# Mutations at the CDR2-centred interface of a nanobody against a STAS domain-containing protein

The surface considered here is a mostly greasy patch on a STAS domain-containing protein from Acidobacteriota. In the starting complex, the nanobody covers target residues S65, L72, G73, D76, L97, M100, L101, L105 and H106, all of which lie in helices. Leucines dominate, while D76 supplies a negative charge and H106 a polar, aromatic side chain at the edge.

The structures and the outcomes below are all computed; they are plausible predictions from a structural model, and no experiment has tested them.

Target sequence: MRQKGNTGNLMNVRSRREGNVAVIYAGDYLNKLSGERIERECQNQLDAGCQSLILSFKETQLVNSIGVSILLGVLDAAEKVGATLVFSDLNKANNELFDMLGLSLHVKIMDDEQAAISALQPATIQNHA

Starting nanobody sequence: EVQLVESGGGLVQAGGSLRLSCAASGSITLGESLRWYRQAPGKQRELVASIIRPKFTGYVDSVKGRFTISRDNAENTLYLQMNSLKPEDTAVYYCWDRQGLLSDDEYWGQGTQVTVSS

Modelled complex:
């Protein structure tokens, strides 16, 4: 991991925590570089024990095919540890693209952060008590 | 030319199981994105299940937990295992293959009838 140690300049991924939910913000263009940073941040949250992730597309204008492939890898990583990943805040063009790709069968897509946070609240964690 | 050939359909009682197969023939192999669709009489064709290479699976809520999509690359075949079948699952089932994730190269099978009696 030779690239460790010089993070936090031009290409940092913005994220925040709300309880046990991590919200990670995709940049304006989801591509190989930004996708790899998102993947790293998602993995960091998972390694820290986070079980609920929101990938917010609020700031995202464009997505390319390499970016999509990286998102599929992020979904796989979350599944492997039993974590839940949802997408939120897709603009119209990206919503149509993700619909064409069939991604709604692979990930839950929510209108906004509040809807996504509500879907990930403790009732989901309790299951059949 | 690429042909997708579905098989495994038939008549089954509610609660029963069927396994559908979709074999790719010709000089090409199964693509990166594979789906099962179904069309009930008088209804539009609807997506049922999706598998994106290598193994990302997804299902509509009405079949989740009952249906399993899978692929066997050595046999060049897509499968749909259907358990706990209901009369509402009665439809013609079609396989669909997109060669690349964002490719225009899409192929459809001819369909196989599944009929679930109460």
């Amino acid at each position: 991991m030779r690239q460790k140690g010089n993070t936090g300049n031009l290409m940092n991924v913005r994220s925040r925590r709300e309880g046990n939910v991590a919200v990670i913000y995709a940049g304006d263009y989801l591509n190989k570089l930004s996708g790899e940073r998102i993947e790293r941040e998602c993995q960091n949250q998972l390694d820290a024990g986070c079980q609920s992730l929101i990938l917010s597309f609020k700031e995202t204008q464009l997505v390319n095919s390499i970016g999509v492939s990286i998102l599929l890898g992020v979904l796989d990583a979350a599944e492997k540890v039993g974590a839940t990943l949802v997408f939120s805040d897709l603009n119209k063009a990206n919503n149509e693209l993700f619909d064409m790709l069939g991604l709604s069968l692979h990930v839950k897509i929510m209108d906004d952060e509040q809807a996504a946070i509500s879907a990930l609240q403790p009732a989901t964690i309790q299951n059949h008590a | 030319e690429v042909q997708l050939v579905e098989s495994g359909g038939g008549l089954v009682q509610a609660g029963g199981s069927l396994r559908l197969s979709c074999a790719a023939s010709g000089s090409i192999t199964l693509g990166e994105s594979l789906r099962w669709y179904r069309q009930a009489p008088g209804k539009q064709r609807e997506l049922v299940a999706s598998i994106i290479r290598p193994k990302f699976t997804g299902y509509v809520d009405s079949v989740k937990g009952r249906f399993t999509i899978s692929r066997d690359n050595a046999e060049n075949t897509l499968y749909l295992q259907m358990n706990s079948l209901k009369p509402e699952d009665t439809a013609v089932y079609y396989c669909w293959d997109r060669q690349g994730l964002l490719s225009d190269d899409e192929y459809w099978g001819q369909g196989t009838q599944v009929t679930v009696s109460s």

Residues are counted sequentially along each chain shown, not by an antibody numbering scheme. Both chains have an L101, so the text always says which is meant.

In the starting design, the side chain of R35, in CDR1, hydrogen-bonds to the backbone of target M100 and L101. Framework residue L47 rests against L105. CDR2 contributes most of the remaining contacts: S50 touches L105 and H106 and hydrogen-bonds to H106, I52 lies against L72 and H106, F56 covers L72, G73 and D76, and the backbone of T57 hydrogen-bonds to H106. From CDR3, binder L101 meets target L101, and binder L102 reaches S65, L97 and L101. This design is the first parent. Each mutant is compared with the parent of the moment, and replaces it only if it ranks better.

## 1. S50D + Y59R

The double mutant S50D + Y59R ranks worse than the parent, which is retained. Both positions are in CDR2. S50 is a small polar residue that contacts L105 and H106 and hydrogen-bonds to H106, whereas Y59 only grazes L105. The mutations put a negative charge at 50 and a long positive side chain at 59. The model no longer places the mutant reliably on the target, so no new contacts can be read. One possible reason is that charged groups are poorly matched to the greasy surface around L105, but the two mutations are not separated here.

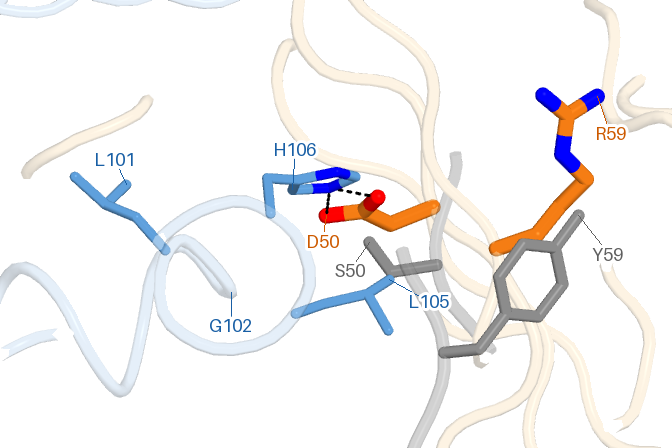
Close-up of S50D and Y59R near target residues L101, G102, L105 and H106, with the old side chains in gray, the new ones in orange and the target's residues in blue. The close-ups each come from a single predicted structure, whose polar contacts are dashed; the text goes by what most predictions agree on, which may be fewer bonds.

## 2. S33D

S33D, a single mutation in CDR1, is computed to be unfavorable, and the parent stands. S33 makes no lasting contact with the target, so the exchange of a small neutral side chain for an acidic one removes no known interaction. Even so, the mutant loses its dependable placement. The contacts do not explain this result.

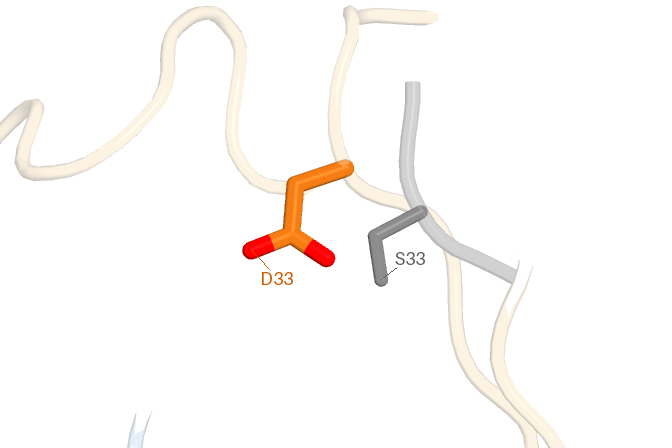
Close-up of S33D, with no target residue near enough to be drawn.

## 3. R35S + S50D

With R35S + S50D, the nanobody is expected to be a weaker binder than the parent, and neither mutation is carried forward. In the parent, the R35 side chain spans the distance to the backbone of M100 and L101, and S50 holds H106. Serine at 35 is much shorter and uncharged, which probably puts that backbone out of reach. The model gives no trustworthy pose for the mutant. S50D is present as well, so the loss cannot be assigned to either position alone.

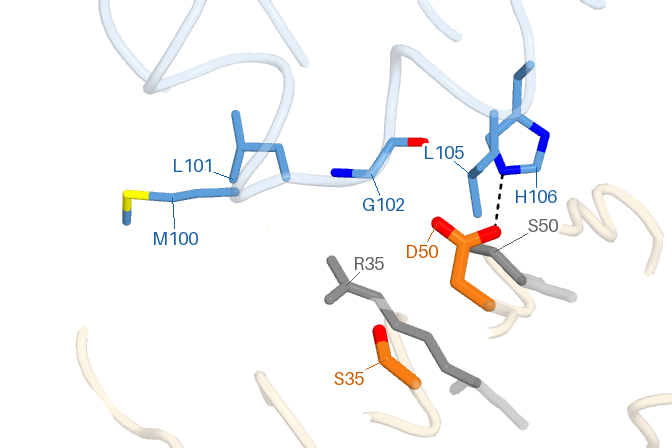
Close-up of S50D and R35S near target residues M100, L101, G102, L105 and H106.

## 4. L101G

L101G, in the binder's CDR3, ranks worse, and leucine stays in the parent. Binder L101 lies against target L101, one greasy side chain on another. Glycine has no side chain to offer there, and the mutant is no longer placed with confidence. Since this is the only mutation, the result suggests that the hydrophobic bulk of binder L101 matters to the predicted interface.

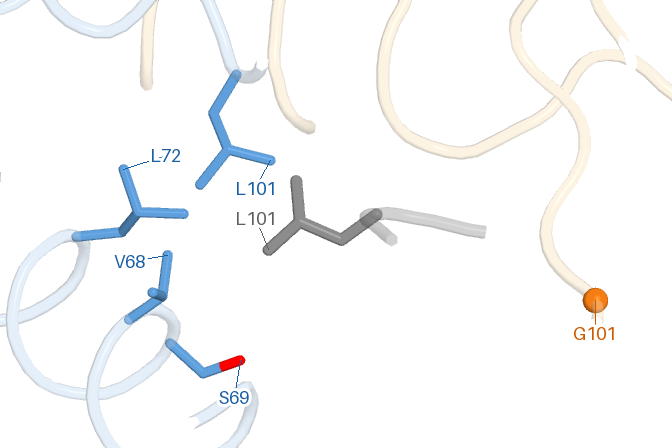
Close-up of L101G, laid onto the earlier design's pose, near target residues V68, S69, L72 and L101.

## 5. G58L

For G58L, in CDR2, predicted binding is reduced, and the parent is unchanged. G58 sits beside L105 and H106 with only marginal contact. Leucine might seem a natural partner for L105, yet the model cannot settle on a pose for the mutant. A likely reading is that the space next to these two target residues is too tight for a bulky side chain, however greasy.

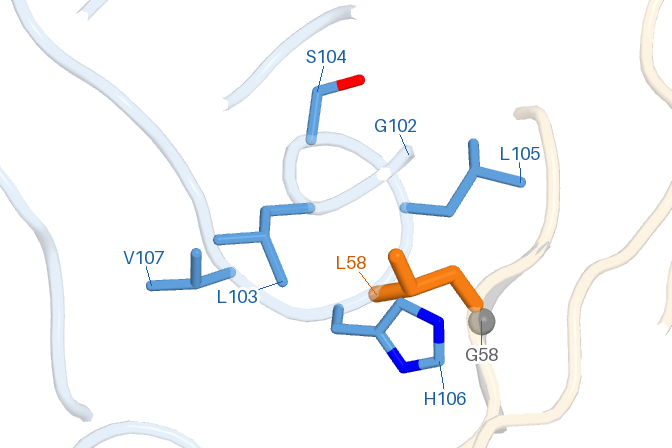
Close-up of G58L, laid onto the earlier design's pose, near target residues G102, L103, S104, L105, H106 and V107.

## 6. P54G

P54G is computed to be favorable, and the mutant becomes the new parent. Position 54 lies in CDR2 and has no lasting contact with the target either before or after the mutation. The differences appear at its neighbours: R53 now hydrogen-bonds to S69, and K55 forms a salt bridge with D76. Glycine is far more flexible than proline, so the loop may adapt more easily to the target, although this remains an inference.

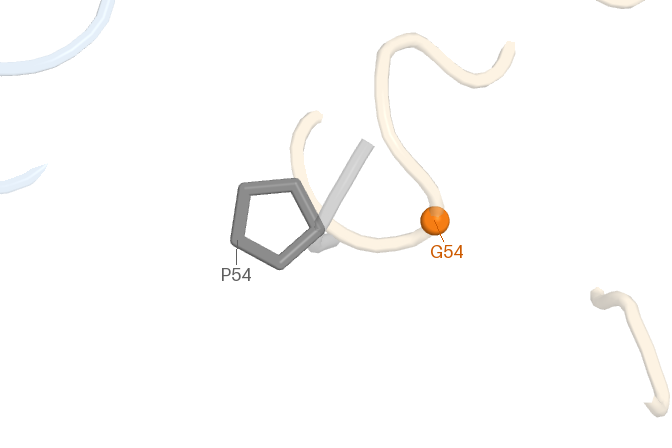
Close-up of P54G, with no target residue near enough to be drawn.

## 7. R35K

R35K ranks far worse than the parent, so arginine is kept. The mutation is conservative in charge: lysine is also long and positive. What it lacks is arginine's broad head group, which can form several hydrogen bonds at once. In the parent, R35 bonds to the backbone of both M100 and L101; in the mutant, no reliable pose remains. Positive charge alone therefore seems insufficient at this CDR1 position.

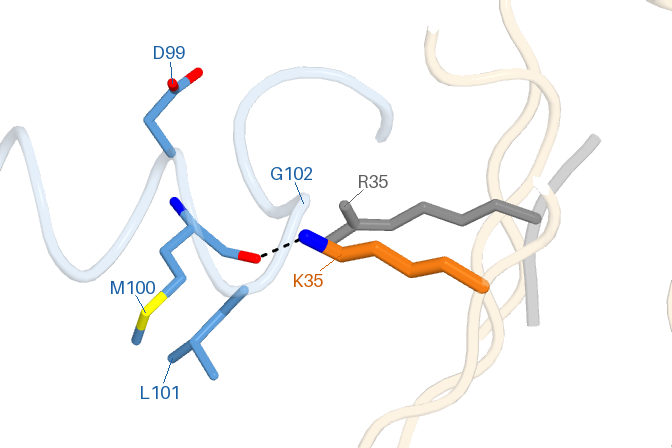
Close-up of R35K near target residues D99, M100, L101 and G102.

## 8. I52L + R53L

The double mutant I52L + R53L is expected to be a stronger binder, and both mutations enter the parent. They are adjacent in CDR2. L52 keeps the contacts of I52 with L72 and H106. L53 gives up the hydrogen bond of R53 to S69 but lies against the same serine, and the salt bridge between K55 and D76 disappears. In CDR3, binder L101 gains contact with S65 and with target L101, and L102 with L97. The improvement may reflect a better hydrophobic match with this leucine-rich surface, at the expense of polar contacts. Which of the two mutations contributes more is unknown.

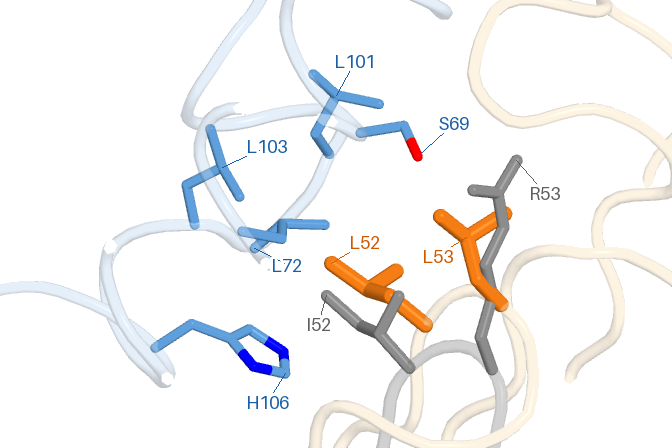
Close-up of I52L and R53L near target residues S69, L72, L101, L103 and H106.

## 9. G58D

G58D ranks far worse, and the parent keeps its glycine. As before, G58 sits close to L105 and H106 while hardly contacting them. Aspartate adds both volume and a negative charge, and the model loses its confident placement. Leucine at the same position also ranked worse, so a shortage of room is an explanation that fits both mutants; the charge may add to the problem.

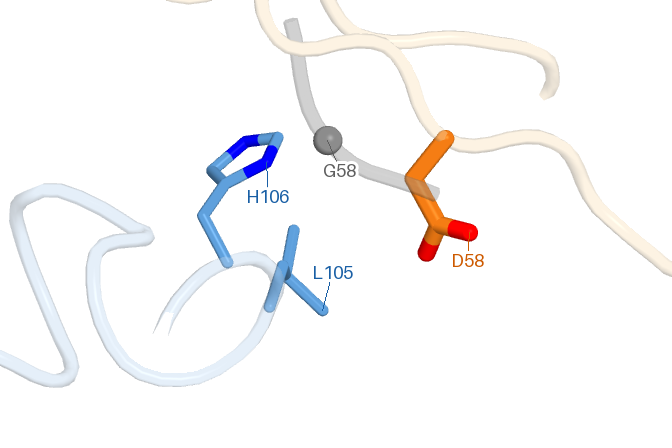
Close-up of G58D near target residues L105 and H106.

## 10. L34T + F56Y

With L34T + F56Y, predicted binding is improved, and the double mutant is the new parent. L34, in CDR1, does not touch the target in a lasting way, and neither does T34. In CDR2, Y56 preserves everything F56 did: it covers L72, G73 and D76, and its backbone hydrogen-bonds to H106. Elsewhere, Y59 gains a backbone-to-backbone hydrogen bond with L105, while R98 loses its contact with M100 and L102 its contact with N64. Tyrosine retains the aromatic ring, which explains why the contacts survive but not why the ranking rises. The two mutations are not resolved from each other.

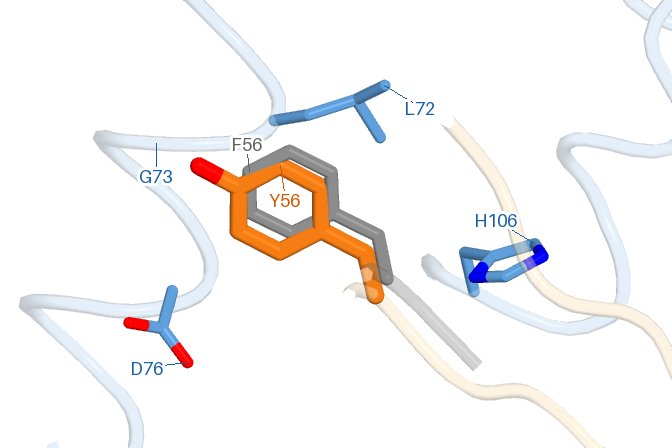
Close-up of F56Y near target residues L72, G73, D76 and H106.

## 11. L52I + Y56N

L52I + Y56N ranks far worse than the parent, and both mutations are dropped. I52 still reaches L72 and H106, just as L52 does. N56 keeps its contact with L72 and its backbone hydrogen bond to H106, and it gains a hydrogen bond to D76, but it no longer covers G73. The backbone bond between Y59 and L105 is also lost. The smaller, non-aromatic side chain at 56 probably fills the surface less well, though L52I may share in the loss.

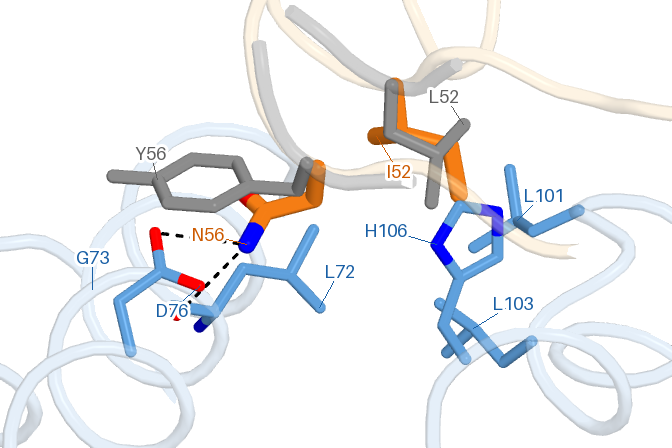
Close-up of Y56N and L52I near target residues L72, G73, D76, L101, L103 and H106.

## 12. S33D + G54S

For S33D + G54S, predicted binding is essentially unchanged, and the parent is retained. D33, in CDR1, now comes just within reach of target L101, where S33 had no lasting contact. In CDR2, S54 is as detached from the target as G54. S50 loses its packing against H106. These small shifts agree with a level result, but the pair cannot show whether one mutation offsets the other. S33D alone ranked worse in an earlier parent, so its effect may depend on the surrounding sequence.

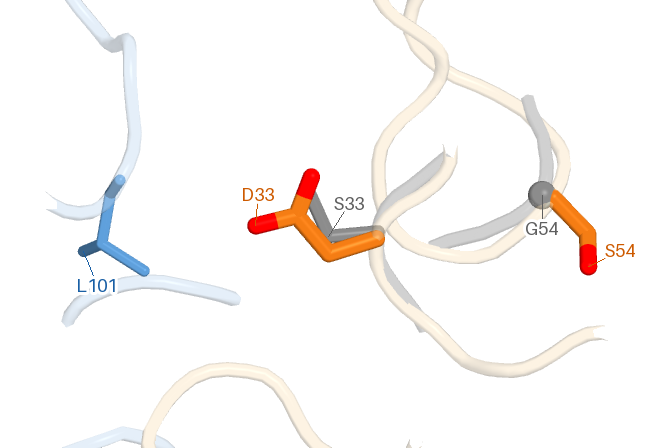
Close-up of S33D and G54S near target residue L101.

## 13. G58S + Y59E

G58S + Y59E is computed to be strongly unfavorable, and the parent remains as it was. S58 gains contacts with L105 and H106, and its side chain hydrogen-bonds to the backbone of L105. At the next position, however, E59 has no lasting contact, and the backbone bond that Y59 made with L105 is gone. S50 also loses its packing against H106, and Y56 its backbone bond to that residue. The new serine contacts evidently do not compensate for these losses, but the mutant does not reveal which mutation causes them.

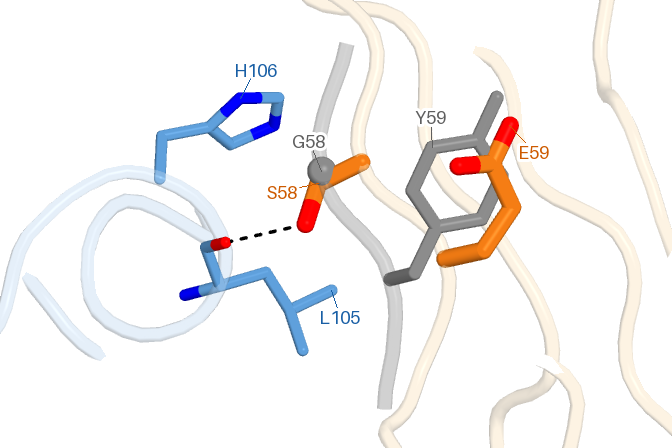
Close-up of G58S and Y59E near target residues L105 and H106.

## 14. R35G + G58D

R35G + G58D ranks far worse, and neither mutation is kept. Glycine at 35 removes the whole side chain that hydrogen-bonds to the backbone of M100 and L101, while D58 again introduces an acid beside L105 and H106. The model offers no dependable pose. G58D alone already had a large unfavorable effect, so this mutant cannot show how much R35G adds.

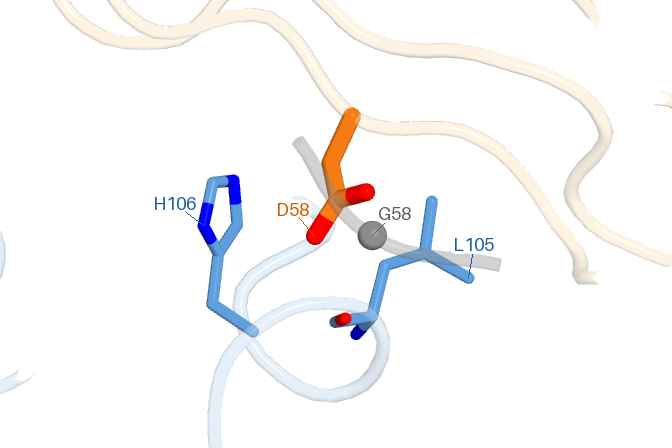
Close-up of G58D near target residues L105 and H106.

## 15. Y56K

Y56K is expected to be a much weaker binder, and tyrosine stays. On charge alone the mutation looks sensible: K56 forms salt bridges with D76 and E79 and still touches H106. But it abandons L72 and G73 and loses the backbone hydrogen bond to H106. S50 no longer packs against H106, and the backbone bond between Y59 and L105 also breaks. Because this mutation stands alone, it suggests that the aromatic surface at 56 is worth more to the predicted complex than added ion pairs.

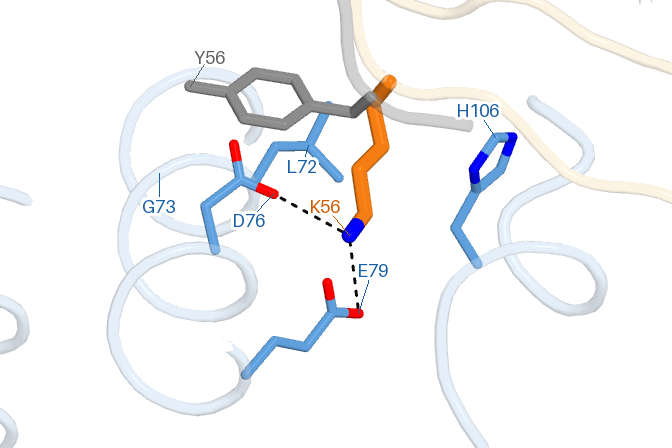
Close-up of Y56K near target residues L72, G73, D76, E79 and H106.

## The final design

The best design is the parent established by L34T + F56Y. It differs from the starting nanobody by L34T, I52L, R53L, P54G and F56Y, and it ranks far better in the predictions, with a confidently modelled interface.

Final nanobody sequence: EVQLVESGGGLVQAGGSLRLSCAASGSITLGESTRWYRQAPGKQRELVASILLGKYTGYVDSVKGRFTISRDNAENTLYLQMNSLKPEDTAVYYCWDRQGLLSDDEYWGQGTQVTVSS

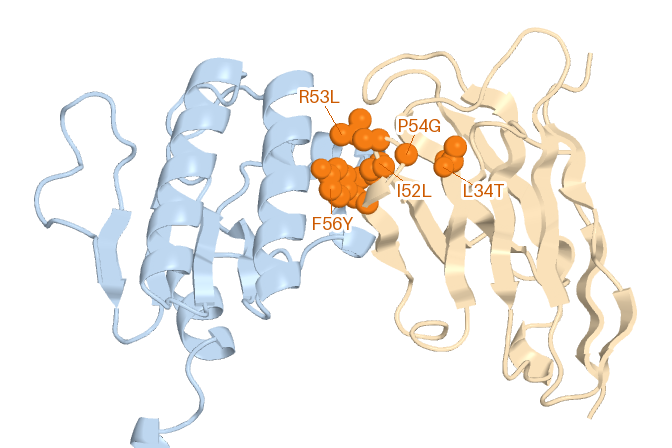
The whole final complex, with the target in pale blue, the binder in pale orange and the side chains that differ from the start as orange spheres.

## What this target wants from a binder

The predictions favor a binder that lays greasy and aromatic side chains over the leucine-rich helices and secures the edges with a few well-placed hydrogen bonds. In CDR2, position 56 calls for an aromatic residue over L72, G73 and D76. Phenylalanine and tyrosine both serve, whereas lysine fails despite its salt bridges, and asparagine fares badly in company with L52I. Leucines at 52 and 53 suit L72 and S69, although they were only introduced together. Position 54 needs no contact of its own; glycine is preferred to proline there.

R35 is the clearest polar requirement. Its side chain holds the backbone of M100 and L101, and even lysine is a poor substitute. In CDR3, binder L101 should remain a greasy residue facing target L101. L47, T57, R98 and L102 also contribute contacts in the final model, but they were never mutated, so their importance is untested.

Beside L105 and H106, the predictions favor restraint. G58 is best left as glycine: leucine and aspartate each rank worse alone, and serine does so alongside Y59E. Aspartate at 50 and a charged residue at 59 are also best avoided, with less certainty, because they appeared only in combinations. S33D remains ambiguous, being unfavorable alone and neutral with G54S in a later parent. The broader lesson is that a new contact, even a salt bridge, is not a gain in itself if it costs the binder its fit to the surface.